# Nanobody substitutions against a RelE/ParE toxin

The target is a type II toxin-antitoxin system RelE/ParE family toxin from Mannheimia haemolytica.

Target sequence: MSQFGVQQTESYFADLKHILNLLADFPTMGTSAEHIRGGLRMHTHQSHTIYYRIKADHIFIVRILHNQMNHKRYI

Starting nanobody, numbered sequentially along the chain: QVQLQESGGGLVQAGDSLRLSCAASGRTSSIRAMGWFRQAPGKEREFVAASRRGNYSADSVKGRFTISRNNAKNTVYLQMNSLKPEDTAVYYCVAAVRESYGYYSSGRRRLYWGQGTQVTVSS

A model of the two together, with the target as the first chain:
Amino acid sequence: MSQFGVQQTESYFADLKHILNLLADFPTMGTSAEHIRGGLRMHTHQSHTIYYRIKADHIFIVRILHNQMNHKRYI
Amino acid sequence: QVQLQESGGGLVQAGDSLRLSCAASGRTSSIRAMGWFRQAPGKEREFVAASRRGNYSADSVKGRFTISRNNAKNTVYLQMNSLKPEDTAVYYCVAAVRESYGYYSSGRRRLYWGQGTQVTVSS
């Protein structure tokens, strides 16, 4: 990681952590990703998409992928 | 242990504004986040906005809907501007709380939902 990008990167990940906490609080905030795999949900935040499954009292993060990647290839 | 009461819904015309309110009562000190979901006929309930440590809105309403909180009154508001017919739905308040059992600190998350308030936007 370039030294000039470190502060923006840390702010972006702090923001992403906030969104992950919101997803854990409100699991149906994301939308269905059944077209990829049964029971999978997704939520796009800025340049990344969070793929997760809803469990009884938590969420399970399957993968976080950059929007420019071929998501079907890496899930 | 948390009760939510929505108010402020109604019938309006496209382009109008509405302000929804949701008052929480009961064990409100356990509330970690509050928010709004909506459900249109024949559709799944969908996320609208939430307030935890900061505000967050769904892309479909971003710029038009604003969530705010009055923590002293345990009340969350949804200001809805430039309403469109596709915003027609029942709007549900939701609270995410930290559930405890007796003197245990479980840290379990539970959701409490209001009964909903109807918003109808005519063209």
């Amino acid at each position: 990681m370039s030294q000039f990008g470190v502060q923006q990167t840390e702010s972006y990940f702090a923001d992403l952590k906030h969104i992950l906490n919101l997803l854990a609080d409100f699991p149906t905030m994301g939308t269905s990703a059944e077209h990829i795999r049964g029971g999978l949900r997704m939520h796009t935040h800025q340049s990344h998409t969070i793929y997760y499954r809803i469990k009884a009292d938590h969420i399970f993060i399957v993968r976080i992928l950059h929007n420019q990647m071929n998501h079907k290839r890496y899930i | 242990q948390v009760q939510l009461q929505e108010s402020g819904g109604g019938l309006v015309q496209a382009g109008d504004s509405l302000r929804l309110s949701c008052a929480a009562s009961g064990r409100t000190s356990s509330i970690r986040a509050m928010g709004w979901f909506r459900q249109a006929p024949g559709k799944e309930r969908e996320f609208v906005a939430a307030s935890r440590r900061g505000n967050y809105s769904a892309d479909s309403v971003k710029g038009r809907f604003t969530i705010s909180r009055n923590n002293a009154k345990n009340t969350v508001y949804l200001q809805m501007n430039s309403l469109k017919p596709e915003d027609t739905a029942v709007y549900y308040c939701v609270a995410a709380v930290r559930e405890s059992y007796g003197y245990y600190s479980s840290g379990r998350r539970r959701l409490y939902w209001g009964q909903g308030t109807q918003v109808t936007v005519s063209s």

Every structure and outcome here is computed, and none is measured.

## The CDRs around the target's Asp25 and Phe26

What happens with leucine in place of the nanobody's Ala95 and arginine in place of Ala96?

Prediction: Binding is about the same, so the start remains the working design. In CDR3, Leu95 makes no steady contact. Arg96 keeps alanine's contacts with the target's Asp25 and Phe26 and adds a hydrogen bond to the Asp25 backbone. The binder's Arg109 stops packing against the target's Asp25 and Pro27, perhaps cancelling that gain.

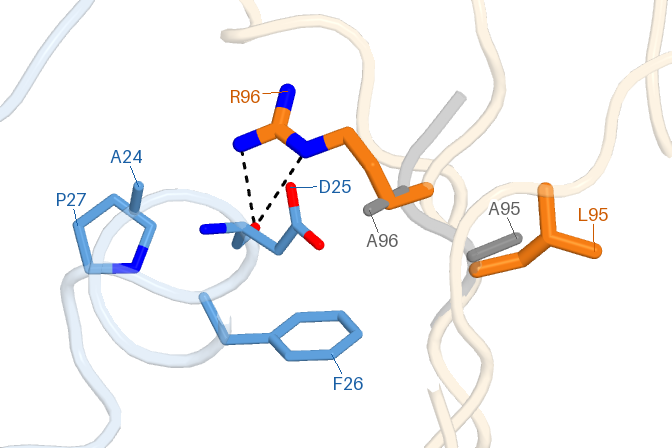
Arg96 and Leu95 near the target's Asp25 and Phe26, with old side chains gray, new ones orange and target residues blue. Dashes in these pictures mark polar contacts in a single prediction; the description keeps to bonds found in a majority of the models.

What about glycine in place of Arg32 and threonine in place of Ala96?

Prediction: The pair impairs binding. CDR1 gives up the arginine that forms a salt bridge with the target's Asp25, but the variant has no reliable pose to explain the result.

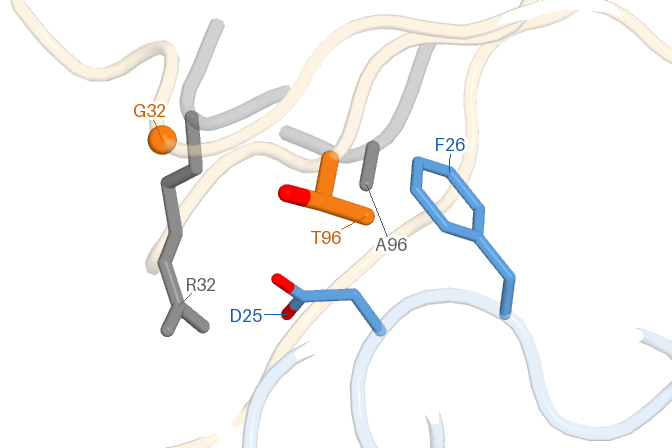
Thr96 and Gly32 with the target's Asp25 and Phe26.

How does the nanobody fare with leucine in place of Ala50 and isoleucine in place of Ala96?

Prediction: It binds far more weakly. Both alanines, in CDR2 and CDR3, lie against the target's Phe26. Larger branched side chains might crowd that ring, though the variant's placement is uncertain.

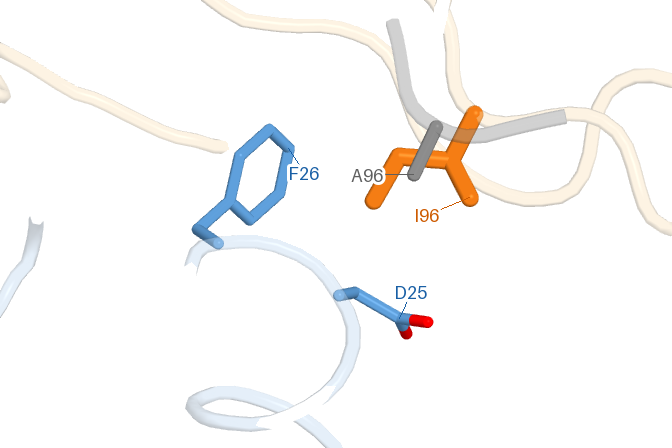
Isoleucine at 96 beside the target's Asp25 and Phe26.

And with leucine in place of Arg32 and arginine in place of Gly35?

Prediction: Binding is much less likely, by the model. Leucine cannot form Arg32's salt bridge, and arginine adds bulk and charge where glycine just grazes the target's Phe26. Without a dependable pose, either could be responsible.

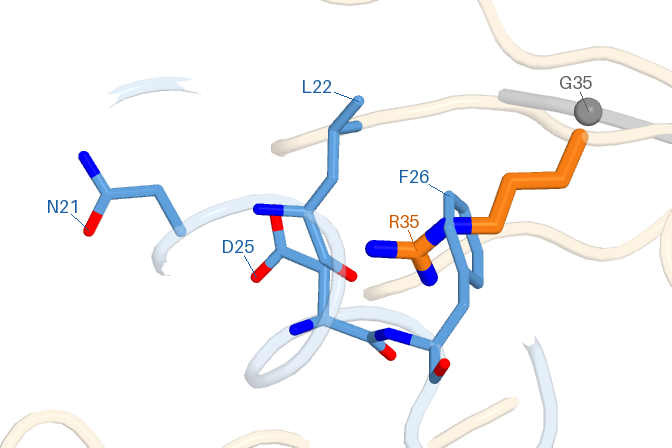
Arg35, overlaid on the earlier pose, near the target's Leu22 and Phe26.

What follows from methionine in place of Gly35 and phenylalanine in place of Arg109?

Prediction: This variant comes out behind. Arg109 in CDR3 donates a hydrogen bond to the backbone of the target's Ala24, which a phenylalanine side chain cannot do. The new contacts are too uncertain to read.

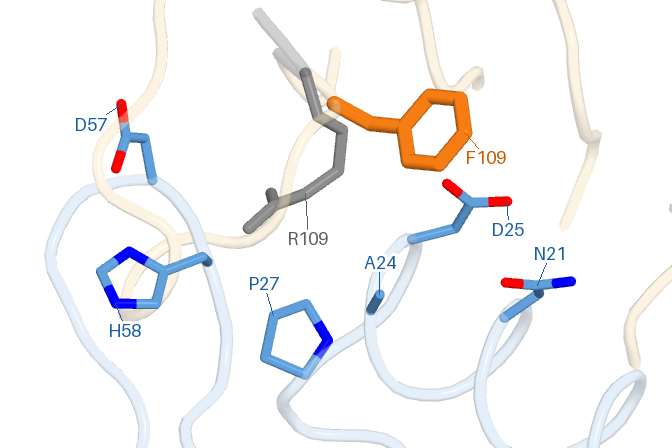
Phe109, overlaid on the earlier pose, near the target's Ala24, Asp25 and Pro27.

What does methionine in place of both Ala50 and Ala95 do?

Prediction: It weakens binding, and no clear pose emerges. Ala50 rests on the target's Phe26 and Ala95 only brushes it, so there may be little room for long side chains.

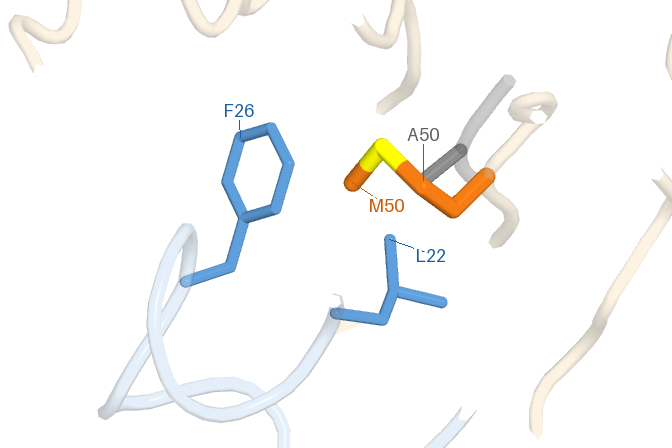
Methionine at 50 with the target's Leu22 and Phe26.

How about leucine in place of Val94 and valine in place of Arg109?

Prediction: The nanobody is less likely to bind. The substitutions enlarge a CDR3 residue touching the target's Phe26 and again remove Arg109's hydrogen-bonding group. The model cannot place the variant reliably, and the start is still the working design.

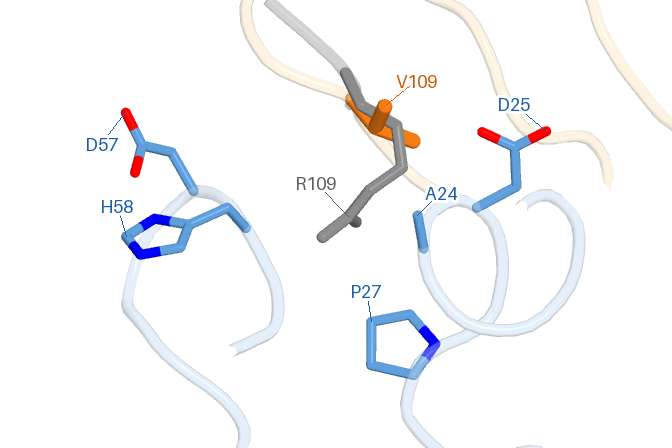
Valine at 109 near the target's Ala24, Asp25 and Pro27.

## CDR2 along the target's helix, and CDR3 position 111

What changes with asparagine in place of Tyr56 and lysine in place of Leu111?

Prediction: Binding holds level, and neither is kept. Tyr56 covers the target's Ile19, Leu22, Met29 and His43, hydrogen bonding to the last, while asparagine reaches only Leu22. Lys111 keeps leucine's contact with the target's Phe26. The binder's Arg32 and Arg109 lose their salt bridge and hydrogen bond, but its Arg52 and Arg53 engage the target's His18, possibly compensating.

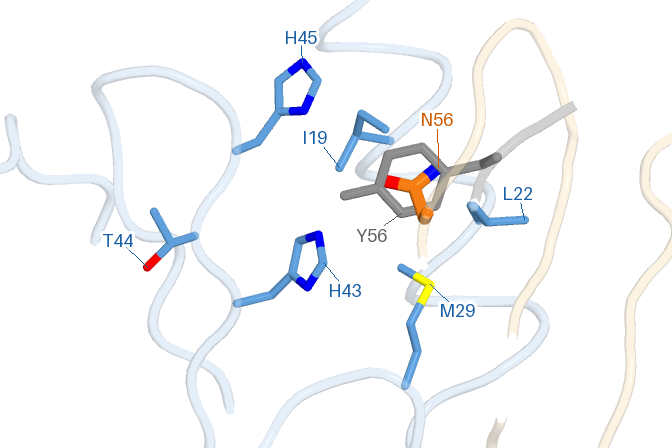
Asparagine at 56 with the target's Ile19, Leu22, Met29 and His43.

What comes of phenylalanine in place of Gly54 and threonine in place of Ala95?

Prediction: The nanobody binds more tightly, and both enter the working design. Glycine hardly reaches the target's His18, whereas Phe54 lies against His18 and Ile19, and the binder's Ala50 now meets the target's Leu22. Thr95 stays peripheral. The ring covering helix surface is the likelier cause, though it is not tested alone.

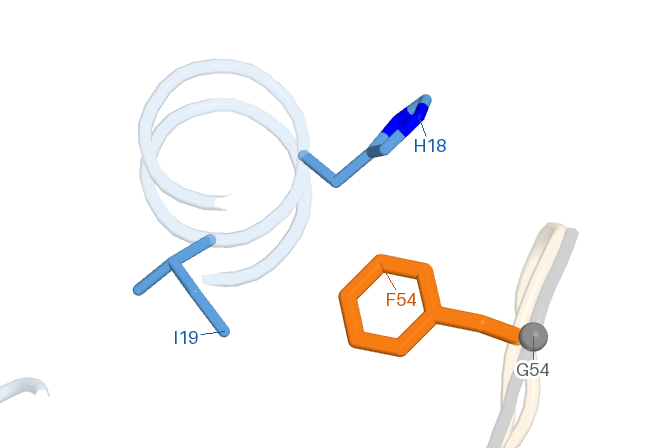
Phenylalanine at 54 with the target's His18 and Ile19.

What if the next step puts tryptophan in place of Phe54 and phenylalanine in place of Leu111?

Prediction: It falls far behind. Trp54 trades the target's Ile19 for Ala14 and makes a backbone hydrogen bond with His18. Phe111 spreads from the target's Phe26 onto Asp25 and Pro27. These added contacts do not explain the drop.

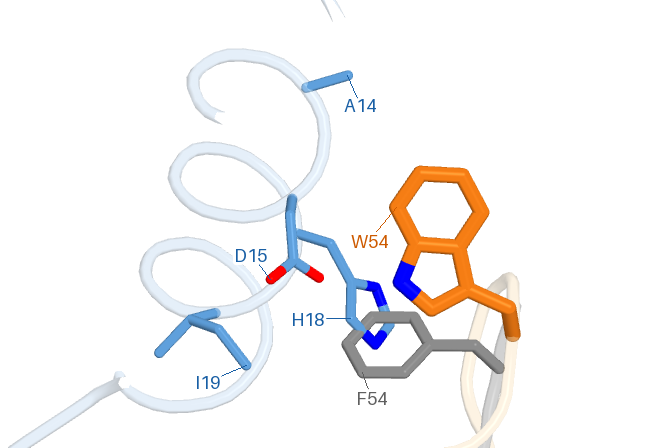
Tryptophan at 54 near the target's Ala14, His18 and Ile19.

What does asparagine in place of Leu111 do by itself?

Prediction: It improves binding and joins the working design. Leucine's contact with the target's Phe26 gives way to a hydrogen bond with the Asp25 backbone. A compact amide seems to suit this spot, where the main chain offers a polar partner.

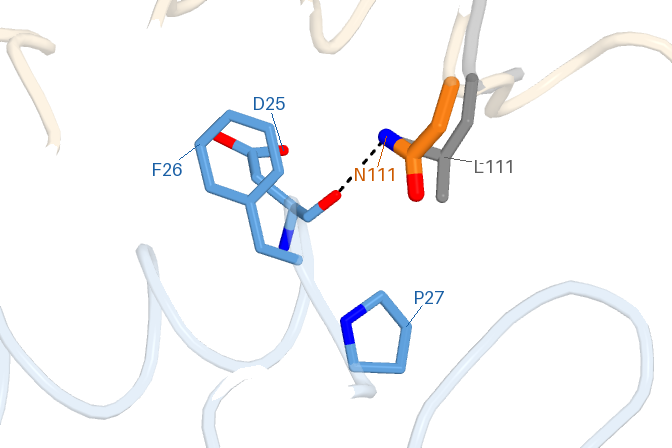
Asparagine at 111 with the target's Asp25, Phe26 and Pro27.

## Position 96 and the CDR1 and CDR2 loops

What is the effect of glycine in place of Ser30 and histidine in place of Ala96?

Prediction: Binding barely moves, so the working design stands. Position 30 has no lasting target contact either way. His96 keeps alanine's packing and hydrogen bonds to both the side chain and backbone of the target's Asp25, yet the pair shows no net benefit.

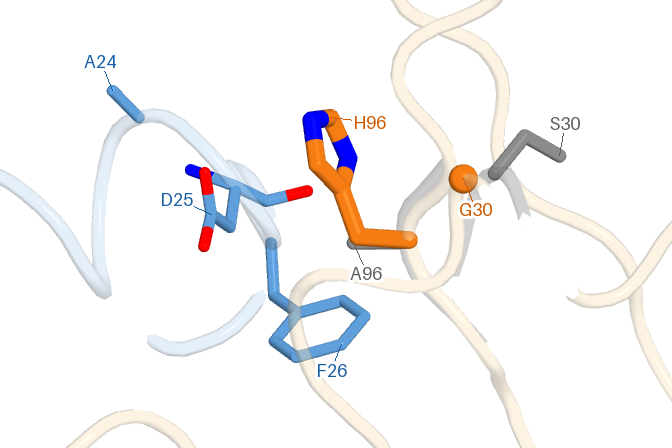
His96 and Gly30 with the target's Asp25 and Phe26.

And glycine in place of Arg53, again with histidine in place of Ala96?

Prediction: This pair comes out ahead and is carried forward. His96 bonds to the target's Asp25 as before. Position 53 makes no steady contact, but the binder's Arg52, Phe54 and Asn111 gain packing on the target's Asp25, Leu22 and Phe26, respectively. Glycine may let CDR2 settle closer, and histidine alone cannot take the credit.

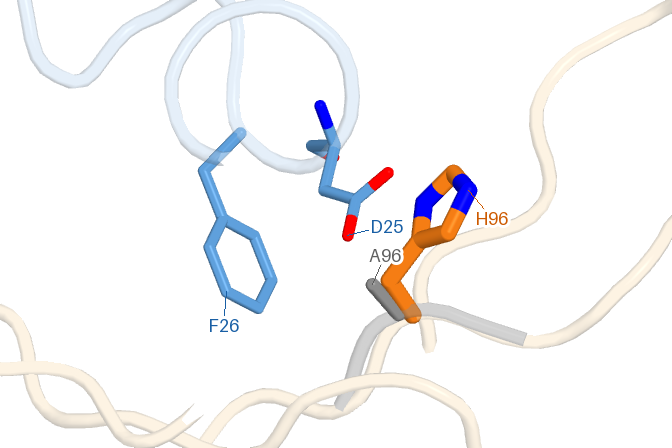
Histidine at 96 with the target's Asp25 and Phe26.

What happens with proline in place of Ala33 and leucine in place of Phe54?

Prediction: Binding is weaker. Pro33 in CDR1 touches the target's Asp25 as well as Phe26, but Leu54 keeps only His18 and loses Leu22. The binder's His96 also loses its bond to the Asp25 side chain. Either loss could matter.

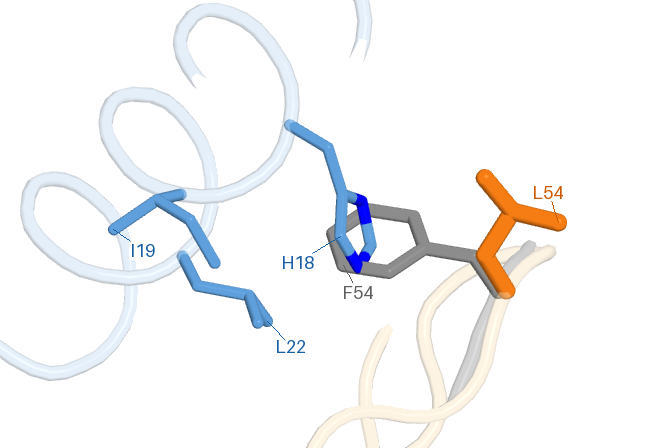
Leucine at 54 near the target's His18, Ile19 and Leu22.

## Polar side chains of CDR2 and their partners

What about alanine in place of Arg32 and lysine in place of Arg52?

Prediction: The variant ties with the working design and is not adopted. Arg32 by now has no steady contact to lose. Lys52 gives up the target's Asn21 but preserves packing on Leu22 and Asp25, and the salt bridge to Asp25.

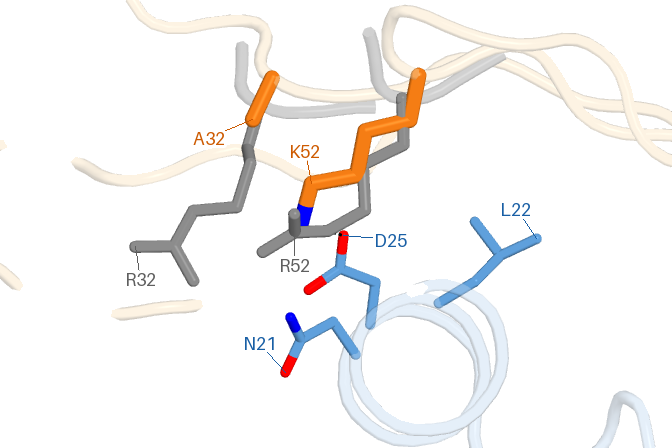
Lys52 and Ala32 with the target's Asn21, Leu22 and Asp25.

How does lysine in place of Arg52 fare alone?

Prediction: Binding is essentially unchanged, and arginine stays. Lysine makes the same contacts as in the previous step, suggesting that either long, positive side chain can serve the target's Asp25.

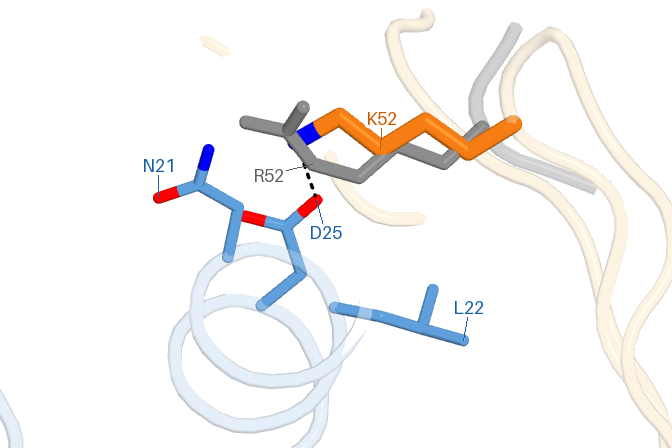
Lysine at 52 with the target's Asn21, Leu22 and Asp25.

What does phenylalanine in place of Tyr56 do?

Prediction: It impairs binding. The ring keeps its packing, but tyrosine's hydrogen bonds, now to the target's His43 and His45, disappear with the hydroxyl. They appear to matter in this pose, although the earlier asparagine variant held level without them amid rearranged contacts.

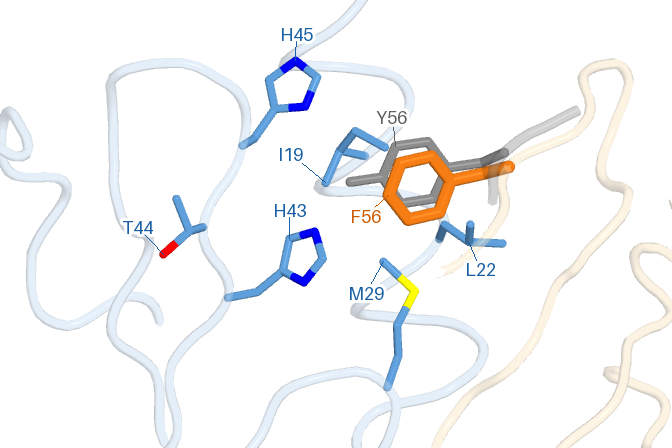
Phenylalanine at 56 near the target's Met29, His43 and His45.

## Around the target's Asp25

What results from tyrosine in place of His96 and glutamine in place of Gly107?

Prediction: The nanobody binds much more weakly. Tyr96 still touches the target's Asp25 and Phe26 but forms neither of histidine's hydrogen bonds, and the binder's Arg52 and Asn111 lose some packing. The larger ring may fit poorly, though Gln107, without steady target contact, could also disturb CDR3.

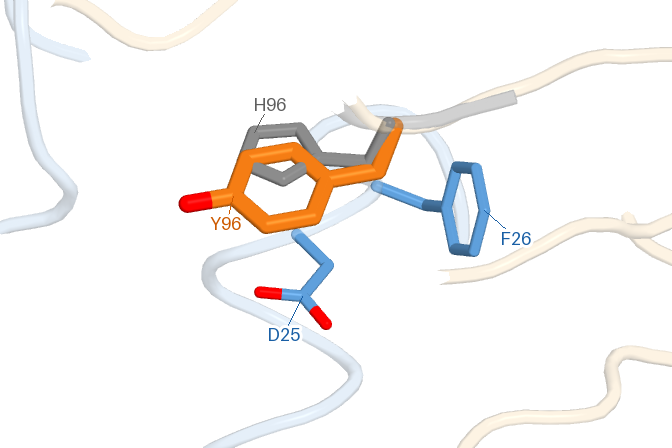
Tyrosine at 96 with the target's Asp25 and Phe26.

And histidine in place of Arg52, with tyrosine in place of Ser106?

Prediction: Binding becomes less likely. Shorter and mostly neutral, His52 makes a hydrogen bond to the target's Asp25 but loses arginine's salt bridge and packing. That plausibly explains the decline, although Tyr106, which makes no steady contact, is not tested separately.

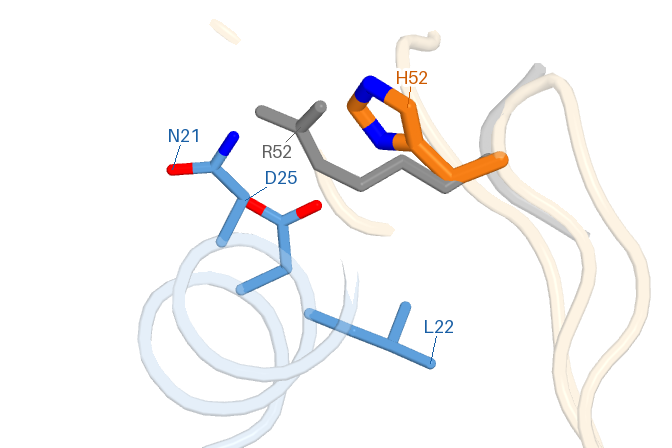
Histidine at 52 with the target's Asn21, Leu22 and Asp25.

## What this target wants

The best design carries Gly53, Phe54, Thr95, His96 and Asn111. It comes out far ahead of the start in the prediction, with a moderately confident interface.

Final sequence: QVQLQESGGGLVQAGDSLRLSCAASGRTSSIRAMGWFRQAPGKEREFVAASRGFNYSADSVKGRFTISRNNAKNTVYLQMNSLKPEDTAVYYCVTHVRESYGYYSSGRRRNYWGQGTQVTVSS

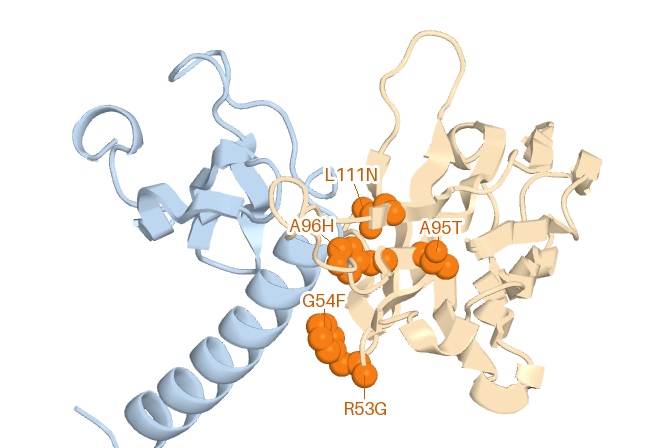
The final complex, with the target pale blue, the binder pale orange and side chains that differ from the start as orange spheres.

The predictions favor a nonpolar cradle for the target's Phe26 and Met29, built from the binder's Ala33, Ala50 and Val94 and framework Phe37 and Phe47. Around the target's Asp25, they favor polar partners: arginine or lysine at binder position 52, asparagine at 111, and histidine at 96 when accompanied by Gly53. They also favor phenylalanine at 54 against the target's helix, and tyrosine at 56, whose hydroxyl reaches the target's His43 and His45.

The model argues against swapping that tyrosine for phenylalanine. More tentatively, since these substitutions come in pairs, it discourages bulk at binder positions 35 and 50, tryptophan or leucine at 54, threonine, isoleucine or tyrosine at 96, histidine at 52, and nonpolar replacements for Arg109.